# Changing a nanobody against CutA1, trial by trial

The target is the divalent ion tolerance protein CutA1 from Methylocella silvestris.

Target sequence: MKLFYVTLNTIDEARRIARAALEQRVAVCCNWFPITCAYRWDEEIKEEPEIVLLIKTQDGRRASIEAIVGSVVDYVNCIVELAPSSVNTAFLDWLDRDAPS

Starting nanobody, numbered sequentially rather than by an antibody scheme: QVQLQESGGGLVQAGGSLRLSCAASGRTVSISIMGWYRQAPGKERELVATISKFLDTNYADSVRGRFTIARDNAKNTVYLQMNSLNPEDTAVYYCNAILKFTHGGREREYWGQGTQVTVSS

The two are predicted to dock like this:
Amino acid sequence: MKLFYVTLNTIDEARRIARAALEQRVAVCCNWFPITCAYRWDEEIKEEPEIVLLIKTQDGRRASIEAIVGSVVDYVNCIVELAPSSVNTAFLDWLDRDAPS
Amino acid sequence: QVQLQESGGGLVQAGGSLRLSCAASGRTVSISIMGWYRQAPGKERELVATISKFLDTNYADSVRGRFTIARDNAKNTVYLQMNSLNPEDTAVYYCNAILKFTHGGREREYWGQGTQVTVSS
Repeated sequence: MKLFYVTLNTIDEARRIARAALEQRVAVCCNWFPITCAYRWDEEIKEEPEIVLLIKTQDGRRASIEAIVGSVVDYVNCIVELAPSSVNTAFLDWLDRDAPS
Repeated sequence: QVQLQESGGGLVQAGGSLRLSCAASGRTVSISIMGWYRQAPGKERELVATISKFLDTNYADSVRGRFTIARDNAKNTVYLQMNSLNPEDTAVYYCNAILKFTHGGREREYWGQGTQVTVSS
């Protein structure tokens, strides 16, 4: 299993990416929530709202996730692939039943 | 840091055609908009055409129907096909790239060094 951490501007973007990833059977489950981002821009500290999209996948889906994200957004964002140290067996069993062809 | 390299400029007779290319290199993760601008001697730099990552195009009225902008996202390369050239198209043509960042209003703009296009009558 992999967990992708993706930063976005709007809930609509998160919904579109999640739908595409699920329809293409690249992802099994997606979650999203609002966050506040702090960052430096031209010697100033800015704070702005963002959306985080979490995408739960089987292994080997990074290229597909990047392609789907890139088909929806045109700006530079964060796409981090995380490897959990462990995951409960019941969830892994559920995730494996949705493995794409 | 995005670096832009234009090619394909030169001398052409009126009614002729040229194809400009511009390749982006460096740390180019995602370029939102690529485009071409031109500057004739003694004039202000003006927009020629732009193309988004999603291939949405915009053209100046003076080139609409004669010029075609195209983009290869895999190569981070933009092209300008210039047909039915006339002497008024003579200018230095500059490649332009805009990187957008997560929030609106946050952009970085990059320019090439330019390529000369000369249309003789």

All structures and binding outcomes here are computed predictions, not measurements.

## Trial 1: methionine in place of Phe101, serine in place of Arg106

Q: In the binder's CDR3 loop, Phe101 rests on target Trp41 and Val76, while Arg106 contacts target Tyr39, Trp41 and Lys46 and pairs with Glu48. Do these changes favour or disfavour binding?

A: They disfavour predicted binding, so the starting design remains the incumbent, the best so far. Met101 keeps both partners, and Ser106 still reaches Tyr39 and Trp41 but loses Lys46 and Glu48. The slimmer side chains may cover this aromatic patch less well.

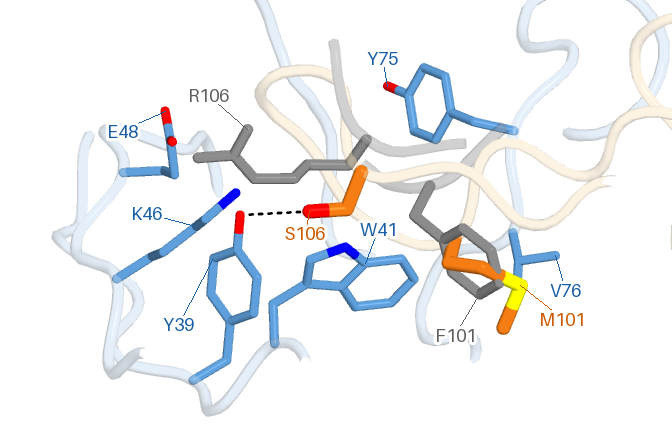
Methionine in place of Phe101 and serine in place of Arg106 near target Tyr39, Trp41 and Val76, with old side chains gray, new ones orange and target residues blue. The close-ups each come from a single predicted structure, whose polar contacts are dashed; the text follows the consensus of the predictions, so the two can differ.

## Trial 2: glycine in place of Ser30, histidine in place of Lys100

Q: Binder Ser30, in CDR1, only grazes the target. Lys100 forms a salt bridge with target Asp74, lies against Tyr75 and shares a backbone hydrogen bond with Val76. Do the changes affect binding at all?

A: Yes, they greatly weaken predicted binding, and no reliable pose emerges. Histidine is shorter than lysine and mostly uncharged, so it probably cannot sustain the salt bridge, though glycine may also loosen CDR1.

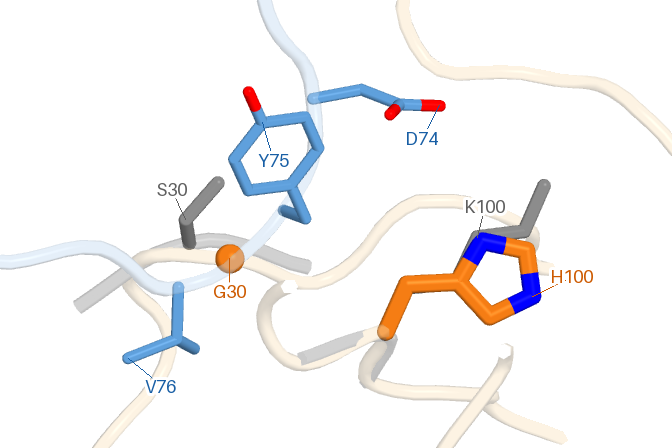
Glycine in place of Ser30 and histidine in place of Lys100, near target Asp74, Tyr75 and Val76.

## Trial 3: tryptophan in place of Phe101, glutamine in place of Glu107

Q: Binder Phe101 touches target Trp41 and Val76, while Glu107 just brushes Trp41. Is this variant a stronger or weaker candidate?

A: Neither; it is predicted to be about equivalent, and the incumbent stays. Both new residues keep the old contacts, suggesting that position 101 has room for a larger aromatic ring.

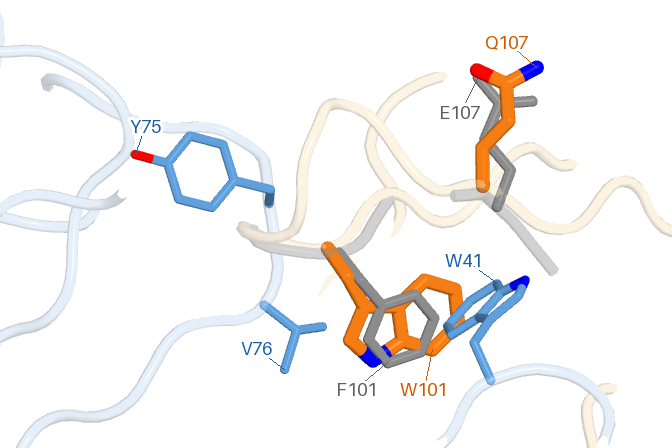
Tryptophan in place of Phe101 and glutamine in place of Glu107, near target Trp41 and Val76.

## Trial 4: lysine in place of Ser32, glutamate in place of Phe54

Q: Binder Ser32, in CDR1, hydrogen-bonds to target Asp74. Phe54, in CDR2, covers target Ser71 through Asp74, where a helix ends. Are the changes bad news for binding?

A: Yes, predicted binding suffers badly, and the binder cannot be placed with confidence. Glutamate puts a negative charge near Asp74 where a nonpolar ring sat, which is probably costly. Lysine may also crowd its site.

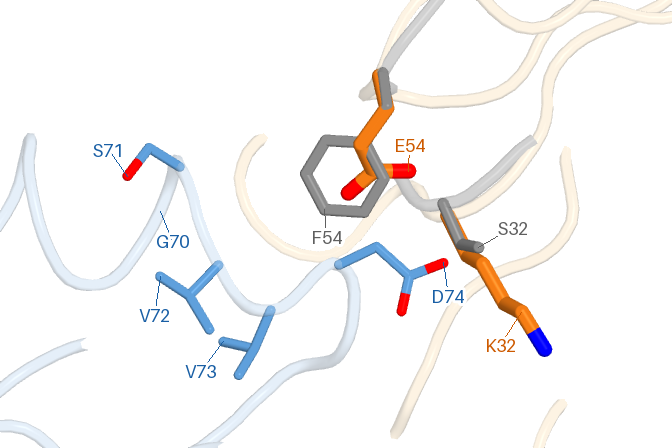
Lysine in place of Ser32 and glutamate in place of Phe54, overlaid on the incumbent's pose beside target Gly70 through Asp74.

## Trial 5: isoleucine in place of Ser32, serine in place of Arg108

Q: Binder Ser32 bonds to target Asp74, while Arg108, in CDR3, leans on target Trp41 and forms a salt bridge with Asp42. Does this pair favour or disfavour binding?

A: It strongly disfavours predicted binding. With no dependable pose, the cause is uncertain: serine lacks arginine's reach and charge, and branched isoleucine may fit poorly against Asp74.

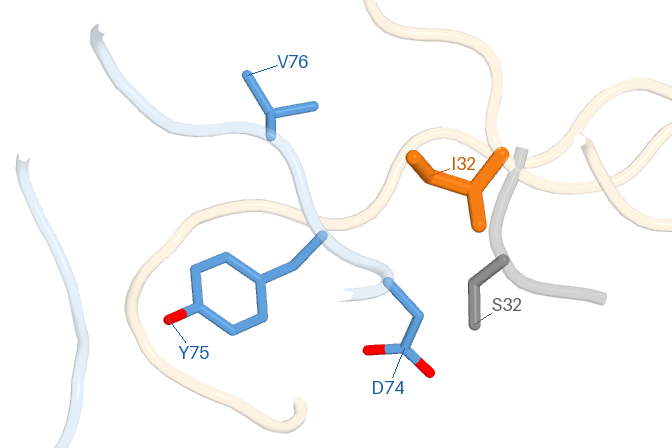
Isoleucine in place of Ser32, near target Asp74, Tyr75 and Val76.

## Trial 6: asparagine in place of Ser32, glycine in place of His103

Q: Binder Ser32 meets target Asp74. His103, in CDR3, hydrogen-bonds to target Asn9, Glu50 and the Pro49 backbone, and touches Tyr39 and Glu48. Do these changes do anything to binding?

A: Yes, they weaken it in the prediction, leaving the pose unresolved. Glycine removes a well-connected side chain and adds flexibility, a plausible cause, although asparagine may contribute.

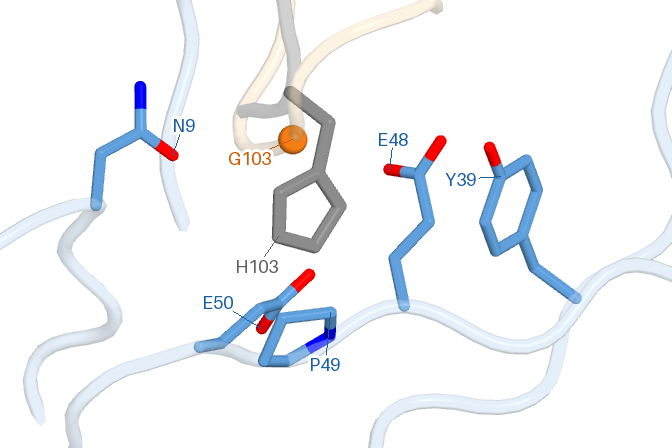
Glycine in place of His103, near target Asn9, Tyr39 and Glu50.

## Trial 7: valine in place of Ile31, leucine in place of Phe54

Q: Binder Ile31 hardly reaches target Asp74, while Phe54 spans target Ser71 through Asp74. Would this variant bind more strongly or more weakly?

A: More weakly, the prediction suggests. Val31 makes no lasting contact, Leu54 touches only Ser71, and binder Lys53 loses its hydrogen bonds to the target backbone at Gly70 and Val73. The broad ring may both cover the helix end and steady its neighbour.

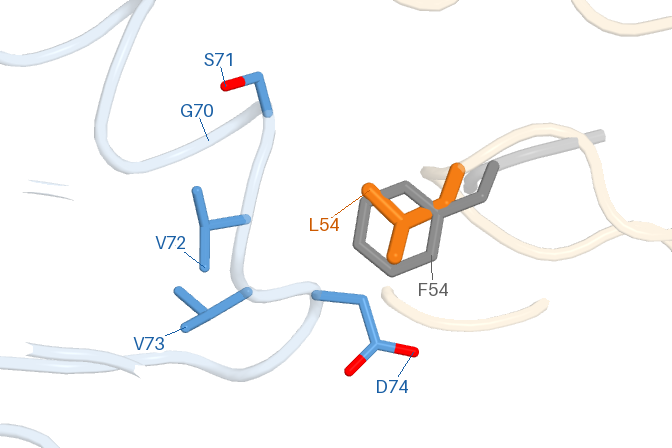
Leucine in place of Phe54, near target Gly70 through Asp74.

## Trial 8: asparagine in place of Ser30, valine in place of Thr102

Q: Binder Ser30 skims target Asp74 through Val76. Thr102, in CDR3, touches target Glu50 and Tyr75, bonds through its backbone to Asn9 and Val76, and offers its hydroxyl to the Val76 backbone. Is this pair bad news?

A: No, good news: predicted binding rises, and the variant becomes the incumbent. Asn30 hydrogen-bonds to the Tyr75 backbone. Val102 gives up the hydroxyl bond but keeps the backbone bonds and adds contact with target Leu8 and Asn77. Snugger packing, the new bond or both could explain the gain.

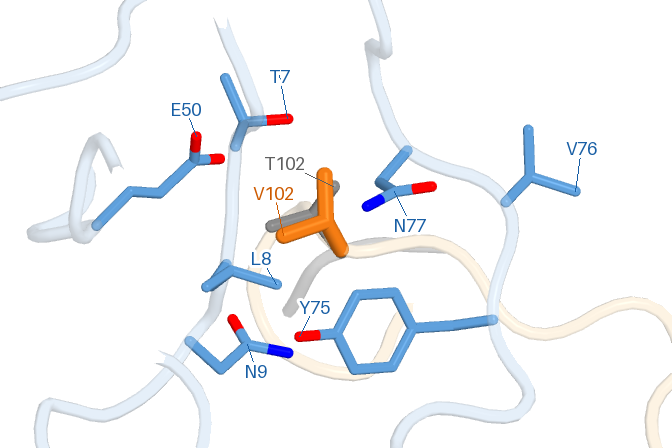
Valine in place of Thr102, near target Leu8, Glu50, Tyr75 and Asn77.

## Trial 9: arginine in place of Ser32, isoleucine in place of Phe54

Q: In the new incumbent, Ser32 bonds to target Asp74, and Phe54 lies over target Ser71, Val73 and Asp74. Do the changes favour or disfavour binding?

A: They disfavour modelled binding. Arg32 forms a salt bridge with Asp74, but Ile54 has no stable contact and binder Lys53 no longer rests on Asp74. The charge pair apparently cannot repay the lost packing.

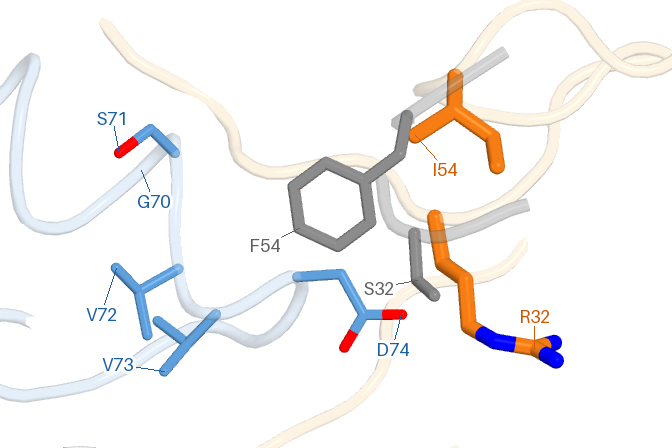
Arginine in place of Ser32 and isoleucine in place of Phe54, near target Ser71, Val73 and Asp74.

## Trial 10: proline in place of Asn30, phenylalanine in place of His103

Q: Binder Asn30 bonds to the backbone of target Tyr75, and His103 now contacts target Tyr39 and hydrogen-bonds to Glu50. Does replacing them affect binding at all?

A: Yes, it strengthens predicted binding, and both changes carry forward. Pro30 settles against target Val76, and Phe103 against target Cys37 and Tyr39. The added nonpolar contact seems to outweigh the lost polar links, which include those from binder Gly104 and Arg106 to target Glu48.

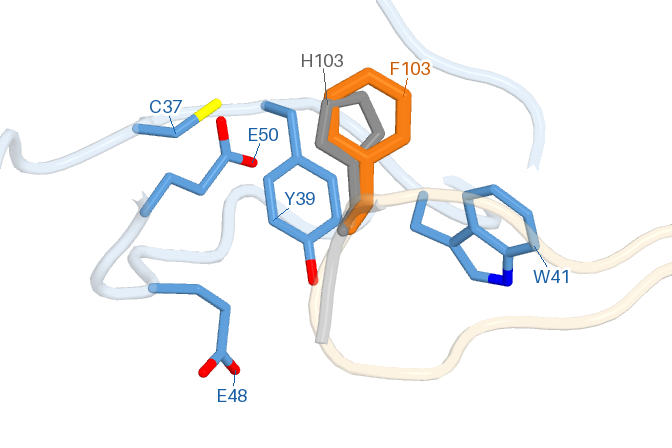
Phenylalanine in place of His103, near target Cys37, Tyr39 and Glu50.

## Trial 11: alanine in place of Ser32, arginine in place of Gly104

Q: Binder Ser32 hydrogen-bonds to target Asp74, while Gly104, in CDR3, scarcely meets target Tyr39 and Glu48. Is the variant a stronger or weaker candidate?

A: Stronger, by prediction, and it becomes the incumbent. Ala32 still touches Asp74. Arg104 bonds to the backbone of target Asn9, lies along Glu48 and bonds to it through its own backbone, while binder Phe103 gains target Trp41. Arginine's reach plausibly helps, though its effect cannot be separated from alanine's.

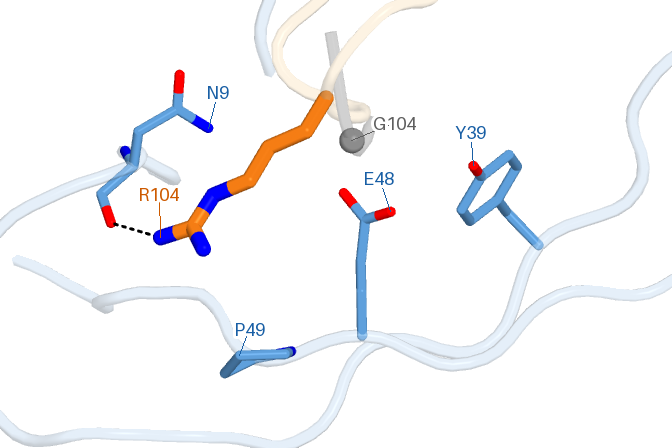
Arginine in place of Gly104, near target Asn9, Tyr39 and Glu48.

## Trial 12: asparagine in place of Val102, glycine in place of Arg104

Q: Binder Val102 nestles among target Leu8, Glu50, Tyr75 and Asn77, and Arg104 holds target Asn9 and Glu48. Do these changes spell trouble?

A: Yes, computed binding suffers. Asn102 hydrogen-bonds to target Thr7, Asn9 and Glu50 but leaves Leu8, and Gly104 makes little contact. Polar groups must shed water to bond at an interface, so the new bonds may not offset losing valine's packing and arginine's contacts.

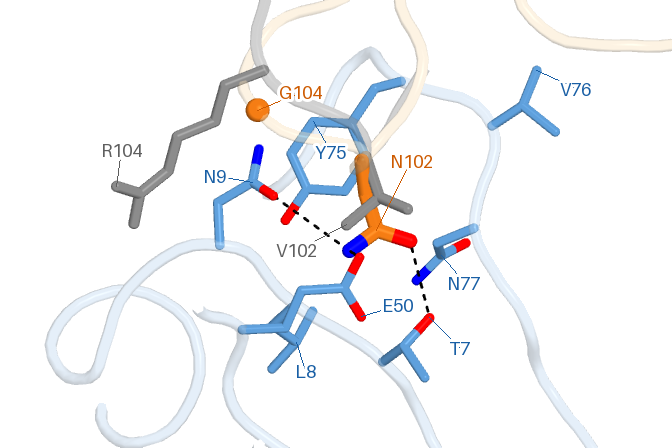
Asparagine in place of Val102 and glycine in place of Arg104, near target Thr7, Leu8, Asn9 and Glu50.

## Trial 13: serine in place of Ala32, glycine in place of Arg106

Q: Binder Ala32 touches target Asp74. Arg106 bonds to target Tyr39 and rests on it and Trp41, close to the like charge of Lys46. Do the changes favour or disfavour binding?

A: They disfavour predicted binding. Ser32 bonds to the Asp74 backbone, Gly106 only grazes Trp41, and binder Pro30 loses target Val76. Arginine's contact with the aromatic rings is probably worth more than relief from the nearby charge.

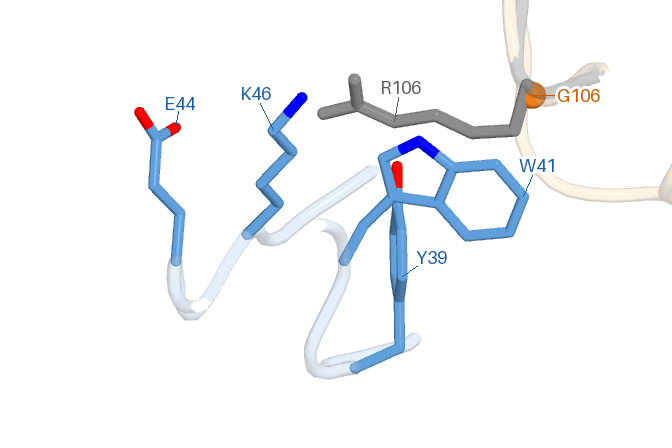
Glycine in place of Arg106, near target Tyr39, Trp41 and Lys46.

## Trial 14: leucine in place of Phe54, lysine in place of Glu107

Q: Binder Phe54 covers target Ser71, Val73 and Asp74, while Glu107 sits at the fringe by target Trp41. Does this pair make any difference?

A: Yes, it weakens modelled binding. Leu54 holds no steady contact and Lys107 stays peripheral, although binder Arg106 gains a salt bridge with target Glu44. As in trial 7, the missing ring is the likelier cause.

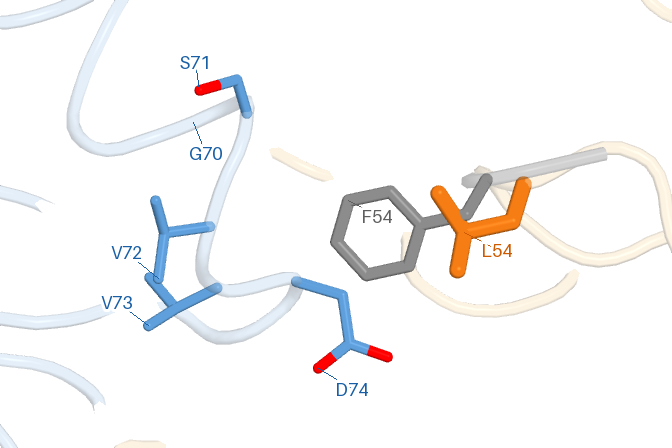
Leucine in place of Phe54, beside target Ser71, Val73 and Asp74.

## Trial 15: threonine in place of Val102, isoleucine in place of Phe103

Q: Binder Val102 makes backbone bonds to target Asn9 and Val76, and Phe103 lies against target Cys37, Tyr39 and Trp41. Would this variant be stronger or weaker?

A: Much weaker, according to the prediction. Thr102 retains only faint contacts, and Ile103 shifts to target Asn9 and Tyr75. Since threonine sits well in the starting design, losing the ring may be what unseats the loop.

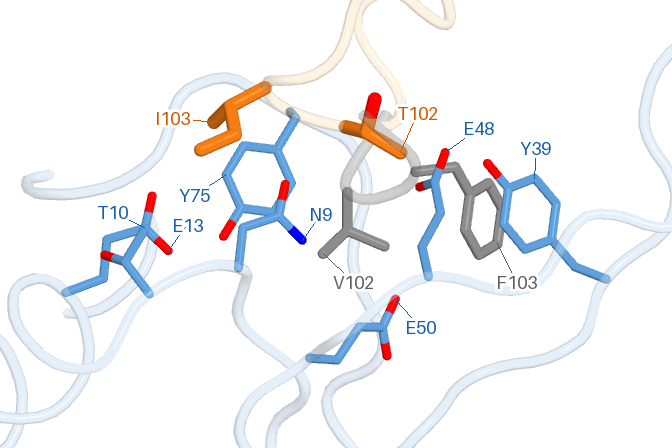
Threonine in place of Val102 and isoleucine in place of Phe103, near target Asn9, Tyr39 and Tyr75.

## Trial 16: isoleucine in place of Phe101, valine in place of Glu107

Q: Binder Phe101 bridges target Trp41 and Val76, while Glu107 only skims Trp41. Are these changes bad news for binding?

A: Yes, predicted binding falls sharply. Ile101 keeps Trp41 but loses Val76, and Val107 remains marginal. Binder Phe103 also loses Trp41, and Arg108 its salt bridge with target Asp42. Both new side chains branch near the backbone, which may distort CDR3.

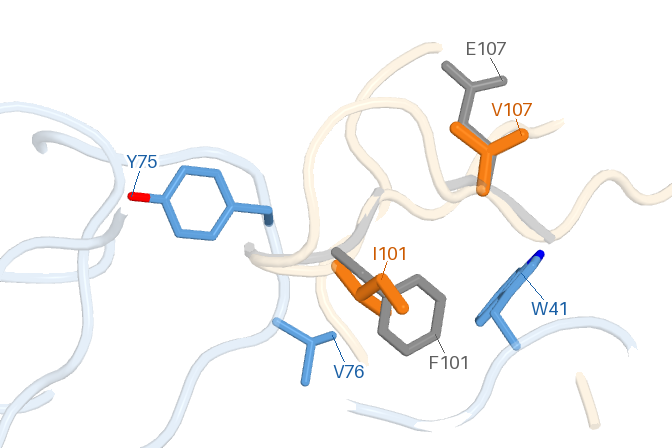
Isoleucine in place of Phe101 and valine in place of Glu107, near target Trp41 and Val76.

## The final design and what the target wants

The best design is the incumbent from trial 11, predicted to bind far better than the start. It carries Pro30, Ala32, Val102, Phe103 and Arg104.

Final sequence: QVQLQESGGGLVQAGGSLRLSCAASGRTVPIAIMGWYRQAPGKERELVATISKFLDTNYADSVRGRFTIARDNAKNTVYLQMNSLNPEDTAVYYCNAILKFVFRGREREYWGQGTQVTVSS

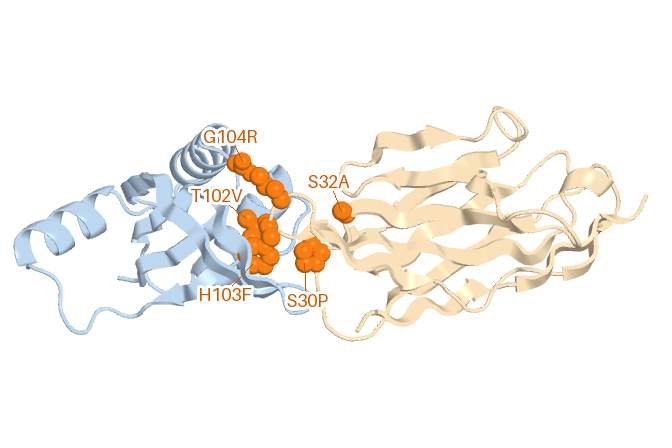
The whole final complex, with the target pale blue, the binder pale orange and side chains that differ from the start as orange spheres.

Because the changes come in pairs, preferences at single positions are inferences. In CDR3, the predictions favour an aromatic ring at 101 against target Trp41 and Val76, compact nonpolar valine at 102 beside target Leu8, and phenylalanine at 103 on target Cys37, Tyr39 and Trp41. Around this core they favour long, positive side chains: binder Lys100 at target Asp74, Arg104 at Asn9 and Glu48, Arg106 at Tyr39 and Trp41, and Arg108 at Asp42.

In the other loops, they favour binder Lys53 and Phe54 at the target's helix end, proline at 30 against target Val76, and a small residue at 32 beside target Asp74. They disfavour bulk at 32, non-aromatic replacements at 54, 101 or 103, shortening the positive CDR3 side chains, and trading close packing for extra hydrogen bonds or salt bridges.